Engineer: The target is a DUF7700 domain-containing protein from a Gammaproteobacteria bacterium, possibly just one domain of it.

Target sequence: MPADTTTLDMIEAGDLLFAVEYRHVGSEEGPSVHVFGEIDGTQEEILRFDCFNKAPHYHYGFSYIDQPAIPIDTTAVGDPLEWVCGRIQKRLPEMLTKAGAPMLSASCDPERLEEVAVTLEKRAHELTLDSS

Starting minibinder sequence: MSKLEKAIEEFSEKIKDIENPKEAYKLFISFIWKLSYNPKMSEKDFLELLAEAHEIVKKNKSEEEIREFAKKLLEYAESLQ

Predicted structure:
Amino acid sequence: MPADTTTLDMIEAGDLLFAVEYRHVGSEEGPSVHVFGEIDGTQEEILRFDCFNKAPHYHYGFSYIDQPAIPIDTTAVGDPLEWVCGRIQKRLPEMLTKAGAPMLSASCDPERLEEVAVTLEKRAHELTLDSS
Amino acid sequence: MSKLEKAIEEFSEKIKDIENPKEAYKLFISFIWKLSYNPKMSEKDFLELLAEAHEIVKKNKSEEEIREFAKKLLEYAESLQ
């Protein structure tokens, strides 16, 4: 299900907006990192990374109906948030294209994405501590 | 030793005695995800290798096919250095 984004503090990078929130979904909980962009006049969630404590995963695309979840292998990466923030910092243009939003890739400034990734990780850690 | 060199060494040691698809799959997935930290690994390669590893268990591939994929992964990982 899509997150309720009306109350999230957004971080801007070009034509992209980023947010992180702490979510409780069923028996899972953890930070969710959101990437939004405007598609044909509508703000859409292009990517979501659910760094949950039990079954962390992420989704490509801006439709939830047919978007399969990609499980994050915590045995290999440990903290899924660290892996996610690394992908945002270094791979976001490629991921936007894979998600079906190549028109947004040109707005990806590497230096700005590094700043965004650091901010998102810090906020996610703060939210996780506040929820314990 | 670099993160990549450590991942290659650990995978090489663990895969020596693996003969069945389910155990091999776990090692392949773990290795591929460790490689994903390397900036030279494209998203395309990452997703394709994960899918190929999944086929190992999905199709109950033979020990020969498991060894061939392990070799492919090691060669790929060496190319990232």
């Amino acid at each position: 299900m899509p997150a309720d984004t009306t109350t999230l503090d957004m971080i801007e990078a070009g034509d992209l907006l980023f947010a992180v929130e702490y979510r409780h979904v069923g028996s899972e909980e953890g930070p969710s990192v959101h990437v939004f962009g405007e598609i044909d006049g509508t703000q859409e969630e292009i990517l979501r990374f659910d760094c949950f404590n039990k079954a962390p995963h992420y989704h490509y695309g801006f439709s939830y109906i047919d978007q399969p979840a990609i499980p994050i292998d915590t045995t290999a990466v440990g903290d899924p948030l660290e892996w996610v923030c690394g992908r945002i910092q270094k791979r976001l243009p490629e991921m936007l294209t894979k998600a079906g939003a190549p028109m947004l890739s040109a707005s990806c400034d590497p230096e700005r994405l590094e700043e965004v990734a650091v901010t998102l990780e810090k906020r996610a850690h703060e939210l996780t501590l506040d929820s314990s | 030793m670099s993160k990549l060199e450590k991942a290659i060494e650990e995978f090489s040691e663990k895969i020596k005695d693996i003969e069945n698809p389910k155990e091999a799959y776990k090692l392949f997935i773990s290795f591929i995800w460790k490689l994903s930290y390397n900036p030279k690994m494209s998203e395309k390669d990452f997703l394709e290798l994960l899918a190929e590893a999944h086929e190992i268990v999905k199709k109950n591939k033979s020990e020969e096919e498991i060894r061939e994929f392990a070799k492919k992964l090691l060669e790929y990982a060496e190319s990232l250095q």

Analyst: Every structure and every verdict on binding here is computed, not measured.

Engineer: What does Ser30Thr do in the binder's second helix?

Analyst: It is predicted to strengthen binding greatly and becomes the reference. The starting design has no reliable placement on the target, whereas Thr30 hydrogen-bonds to the target's Asp73 and rests against Thr75 and Ala76. Threonine keeps the hydroxyl and adds a methyl, which probably improves the fit.

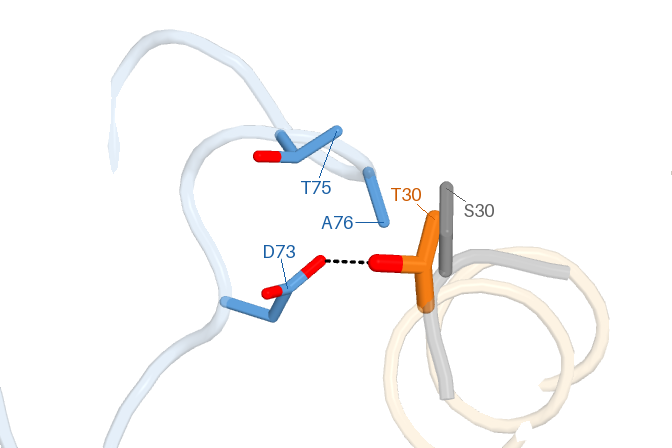
Ser30Thr beside the target's Asp73, Thr75 and Ala76, with the old side chain gray, the new one orange and target residues blue. Here and below, any dashes link polar atoms that lie close in one sampled model; the description keeps to bonds found in a majority of the models.

Engineer: And Met41Gly, in the loop after that helix?

Analyst: Computed binding goes down sharply, and the docking becomes uncertain. Met41 hydrogen-bonds through its backbone to the target's Arg91. Glycine could do that too, so its extra flexibility may be what unsettles the loop.

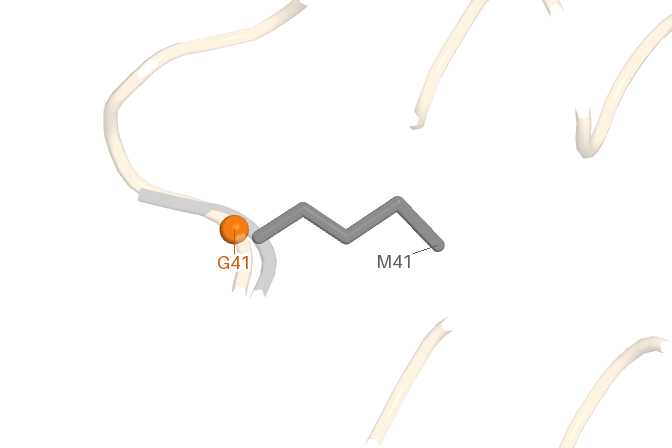
Met41Gly laid onto the earlier design's pose, with no target residue near enough to draw.

Engineer: How about Glu43Met in the third helix?

Analyst: It ranks far lower, with no dependable pose. Glu43 forms a salt bridge with the target's Arg87, hydrogen-bonds to Tyr60, makes a backbone hydrogen bond to Glu94, and lies against Glu94 and Met95. Methionine has the length but lacks the carboxylate, a likely reason for the loss.

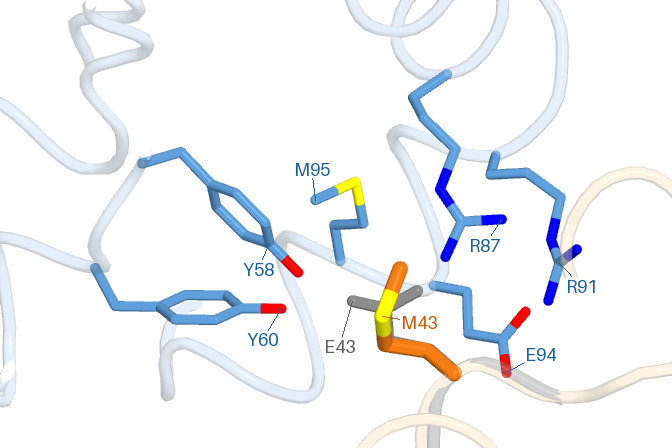
Glu43Met laid onto the earlier pose, near the target's Tyr60, Arg87, Glu94 and Met95.

Engineer: What about Met41Gln + Glu43Asp + Leu47Tyr?

Analyst: Together they are predicted to be very harmful, leaving no convincing complex. Aspartate keeps the charge with less reach, and tyrosine may crowd the spot where Leu47 meets the target's Tyr60 and Lys98. Neither can be separated from the change in the loop.

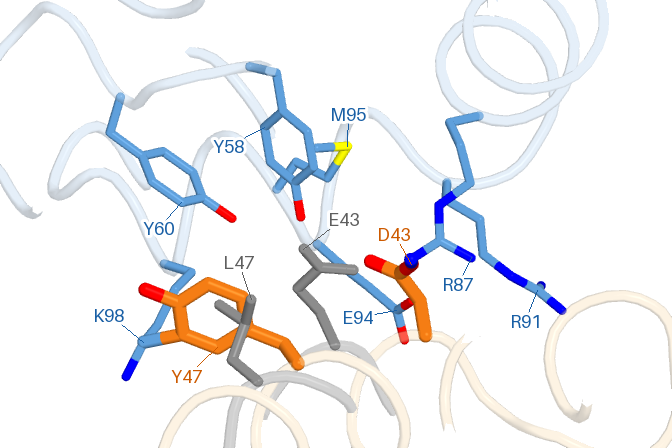
Glu43Asp and Leu47Tyr near the target's Tyr60, Arg87, Glu94 and Lys98.

Engineer: Suppose the second helix takes Tyr37Phe.

Analyst: That scores far below the reference. Both rings sit against the target's Val77 and Trp83, but contacts shift elsewhere. The binder's Pro39 gains a backbone hydrogen bond to Arg91, while Thr30 loses the target's Thr75 and Trp33 loses its Tyr58. Removing the hydroxyl may subtly reseat the helix.

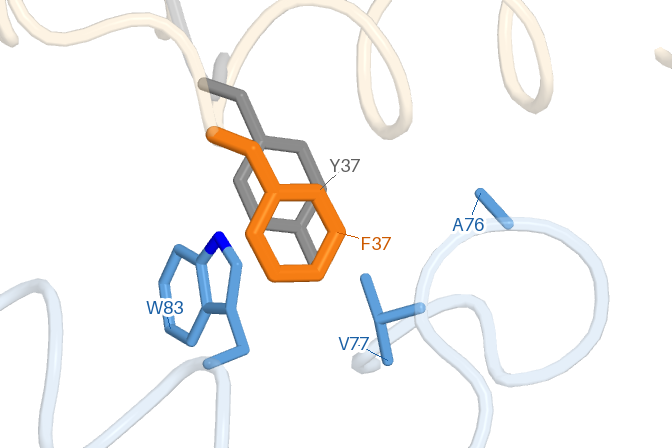
Tyr37Phe beside the target's Ala76, Val77 and Trp83.

Engineer: What happens with Lys34Glu, a turn earlier?

Analyst: It is predicted to weaken binding severely, and the pose is no longer trustworthy. Lys34 leans on the target's Ala76. Glutamate has less hydrocarbon to offer and brings negative charge to an acidic target, either of which could matter.

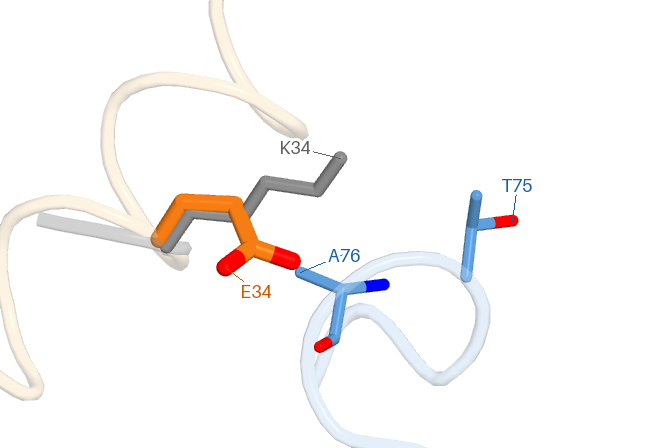
Lys34Glu laid onto the earlier pose, beside the target's Thr75 and Ala76.

Engineer: And its neighbor, with Trp33Phe?

Analyst: This ranks higher and is the new reference. Trp33 touches the target's Tyr58, Pro71, Ile72, Asp73, Val77 and Trp83. Phe33 keeps these apart from Tyr58 and Pro71. The smaller ring presumably settles more comfortably into this largely nonpolar patch, so touching more residues need not mean a better fit.

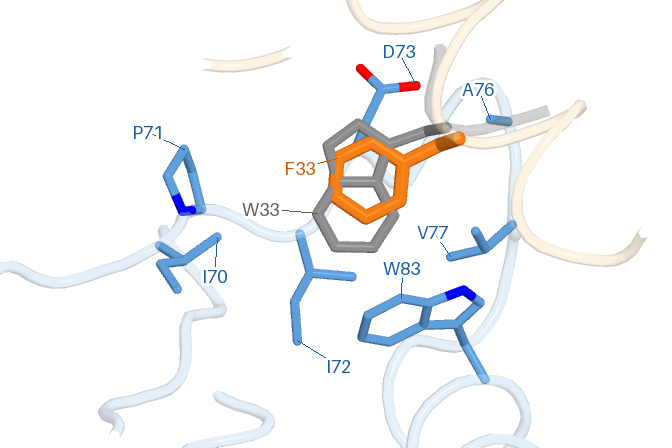
Trp33Phe among the target's Pro71, Ile72, Asp73, Val77 and Trp83.

Engineer: What does Gln81Lys do at the binder's C-terminus?

Analyst: It is predicted to be harmless, with about the same standing, and is not kept. Neither residue makes lasting contact with the target, which fits the lack of effect.

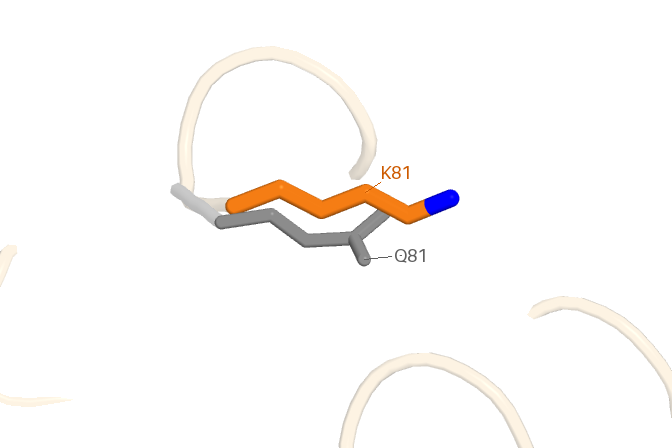
Gln81Lys, with no target residue near enough to draw.

Engineer: How does Pro39Trp fare in the loop?

Analyst: Computed binding drops a long way, and no clear docking remains. Pro39 only grazes the target's Arg91, so lost contact explains little. Proline may hold the loop in shape, or tryptophan may be too bulky here.

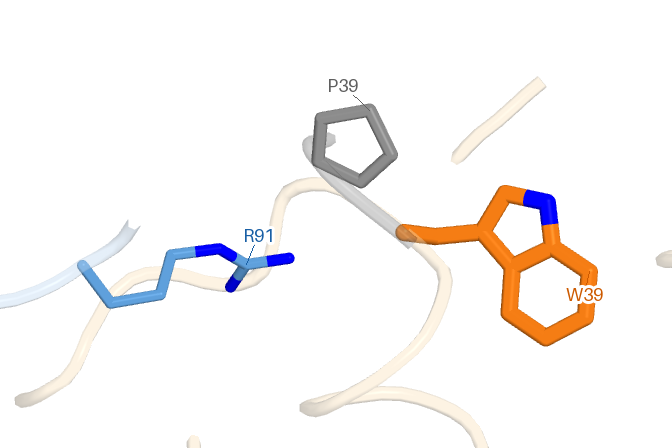
Pro39Trp beside the target's Arg91.

Engineer: What about Thr30Met?

Analyst: It scores below the reference. Met30 still lies against the target's Thr75 and Ala76, but the hydrogen bond to Asp73 is gone. Since serine also does poorly, this position seems to need both threonine's hydroxyl and its methyl.

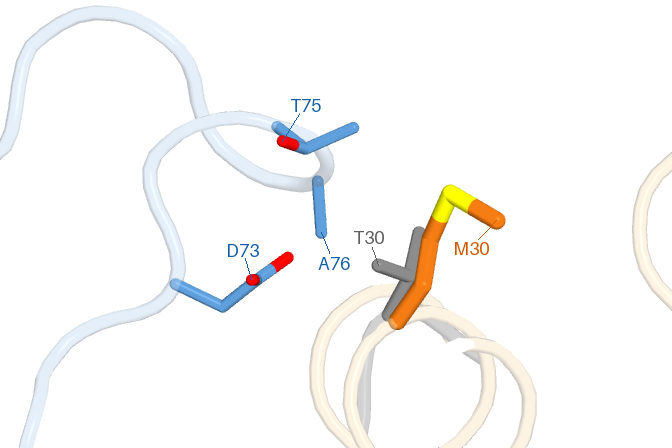
Thr30Met beside the target's Asp73, Thr75 and Ala76.

Engineer: And Phe33Arg?

Analyst: That is predicted to be very harmful, with the binder's placement left in doubt. Arginine might pair with the target's Asp73, but it would put a charge where the ring covers Ile72, Val77 and Trp83. Burying that charge is probably costly.

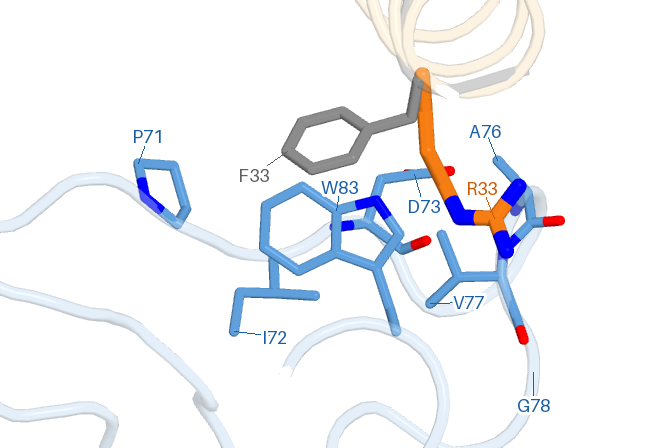
Phe33Arg laid onto the earlier pose, among the target's Ile72, Asp73, Val77 and Trp83.

Engineer: What does Tyr37Phe do now that Phe33 is in place?

Analyst: It ranks lower again, though less steeply. Packing against the target's Val77 and Trp83 persists, so the contacts don't explain the drop. Still, the predictions prefer the hydroxyl-bearing ring in both backgrounds.

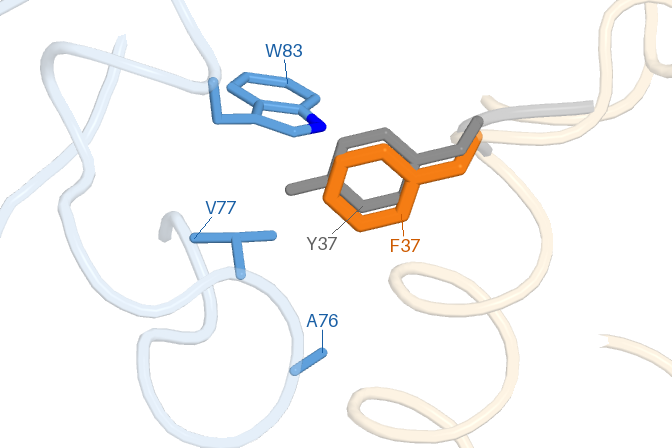
Tyr37Phe with the target's Ala76, Val77 and Trp83.

Engineer: How about Phe33Asn + Lys34Ala + Leu50Met?

Analyst: Computed binding goes far down, without a credible pose. The binder gives up its ring against the target's Val77 and Trp83, and shortens the side chain resting on Ala76. Leu50, in the third helix, only brushes Ile70. Losing the ring is a plausible cause, but this round cannot isolate it.

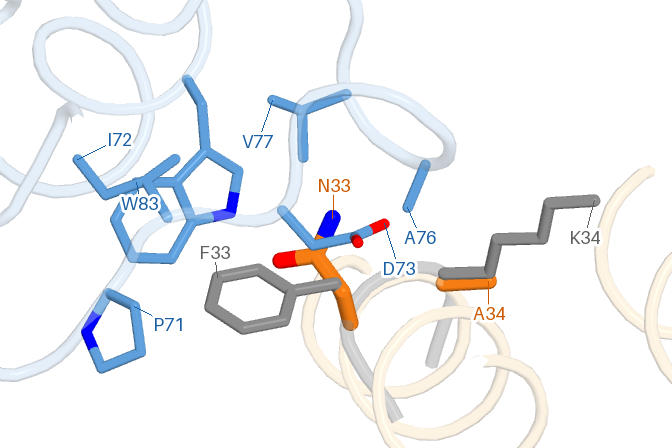
Phe33Asn and Lys34Ala laid onto the earlier pose, near the target's Ile72, Ala76, Val77 and Trp83.

Engineer: What comes of Ser42Val in the loop?

Analyst: It scores about level with the reference, which stays unchanged. Serine and valine both skim the target's Arg91 and Glu94, so little seems to depend on this swap.

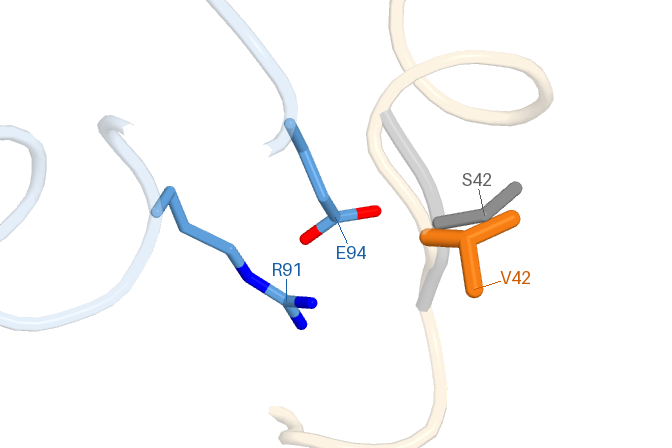
Ser42Val beside the target's Arg91 and Glu94.

Engineer: And Glu9Lys + Leu27Ile + Met41Ile?

Analyst: The combination is predicted to be helpful, and all three are carried forward. Positions 9 and 27, in the first and second helices, have no stable contact with the target before or after. Ile41 keeps the backbone hydrogen bond to Arg91, and the binder's Glu43 now also meets the target's Lys98. A firmer loop or a more positive charge could contribute, but no single substitution can take the credit.

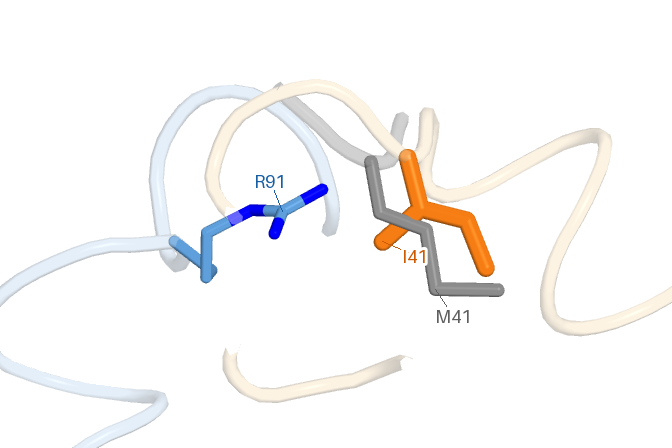
Met41Ile beside the target's Arg91.

Engineer: What about Tyr37Trp + Asn38Glu + Glu43Ile?

Analyst: They are predicted to weaken binding. Trp37 still meets the target's Val77 and Trp83, and loop position 38 remains at the fringe of Arg91. Ile43 lies against Arg91, Glu94, Met95 and Lys98 and keeps the backbone bond to Glu94, but forfeits the Arg87 salt bridge and the Tyr60 hydrogen bond. The binder's Ser36 gains a backbone bond to Arg87. The lost polar pairings may outweigh those gains, though the other substitutions could share the blame.

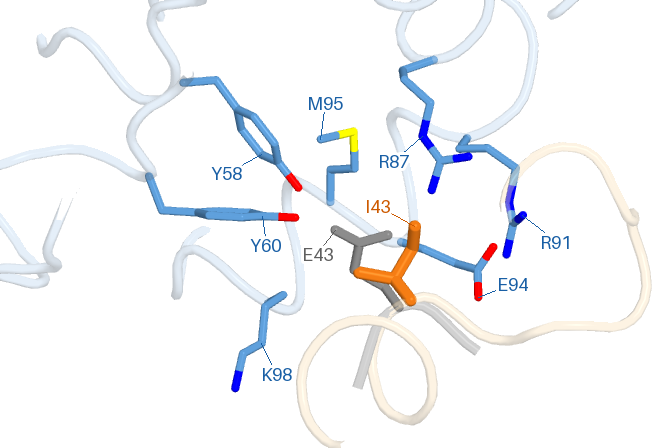
Glu43Ile among the target's Tyr60, Arg87, Arg91, Glu94, Met95 and Lys98.

Engineer: How does Thr30Ser + Tyr37Val + Ile41Leu compare?

Analyst: It ranks far lower. Ser30 makes only glancing contact with the target's Asp73, Thr75 and Ala76, and Val37 no longer reaches Val77 or Trp83. Leu41 keeps the backbone bond to Arg91. Elsewhere, the binder's Ser36 gains a backbone bond to Arg87, and Glu43 loses Lys98. Shrinking two contact residues probably loosens the second helix's hold, with the share of each unknown.

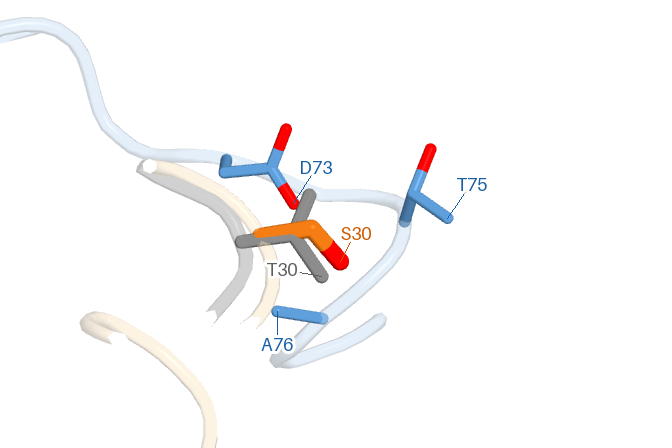
Thr30Ser beside the target's Asp73, Thr75 and Ala76.

Engineer: And Glu43Ser + Leu47Ile + Ile56Asp, all in the third helix?

Analyst: That scores far below the reference. Ser43 hydrogen-bonds to the target's Arg87 and touches Glu94, but loses the salt bridge, the bonds to Tyr60 and Glu94, and the packing with Met95 and Lys98. Ile47 retains Tyr60 and Lys98. Position 56 stays off the interface, although aspartate could destabilize the helix. The binder's Ser36 again gains a backbone bond to Arg87, while Phe33 loses a contact with Pro71 that the reference has by now. Shortening residue 43 is a likely, but not isolated, cause.

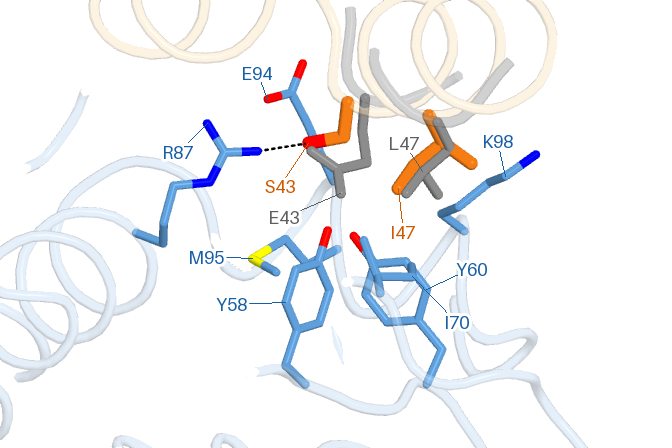
Glu43Ser and Leu47Ile near the target's Tyr60, Arg87, Glu94 and Lys98.

Engineer: Which design comes out best overall?

Analyst: The one carrying Glu9Lys + Leu27Ile + Ser30Thr + Trp33Phe + Met41Ile. It ranks far higher than the start, and its interface is predicted with confidence.

Its sequence: MSKLEKAIKEFSEKIKDIENPKEAYKIFITFIFKLSYNPKISEKDFLELLAEAHEIVKKNKSEEEIREFAKKLLEYAESLQ

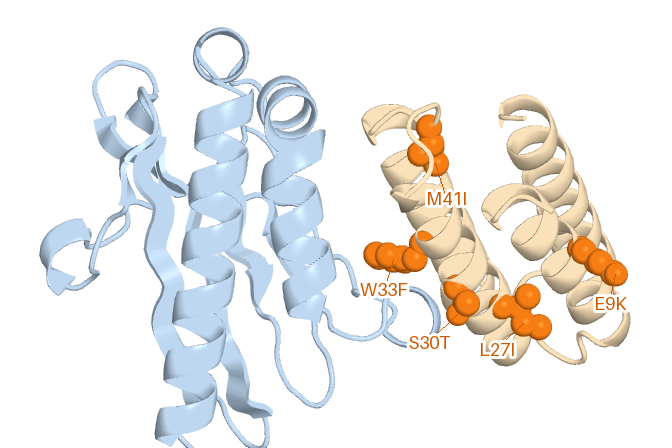
The whole final complex, with the target pale blue, the binder pale orange and side chains that differ from the start as orange spheres.

Engineer: So what does this target want from a binder?

Analyst: On the binder's second helix, the predictions favor threonine at 30, bonding to the target's Asp73 and fitting against Thr75 and Ala76. They favor phenylalanine at 33, over the patch formed by Pro71, Ile72, Val77 and Trp83, along with lysine at 34 against Ala76 and tyrosine at 37 against Val77 and Trp83.

On the third helix, they favor glutamate at 43, with the charge and reach to engage the target's Arg87 and Tyr60. Leu47 adds nonpolar contact with Tyr60 and Lys98, though it is never varied alone. Between the helices, they favor keeping Pro39 and a non-glycine residue at 41, such as isoleucine, whose backbone bonds to Arg91. The binder's Ile29 also touches Asp73, while Ser36 and Phe46 engage Trp83, but none of these is varied.

The predictions argue against serine or methionine at 30, arginine at 33, glutamate at 34, removing the hydroxyl at 37, tryptophan at 39, glycine at 41 and giving up the glutamate at 43.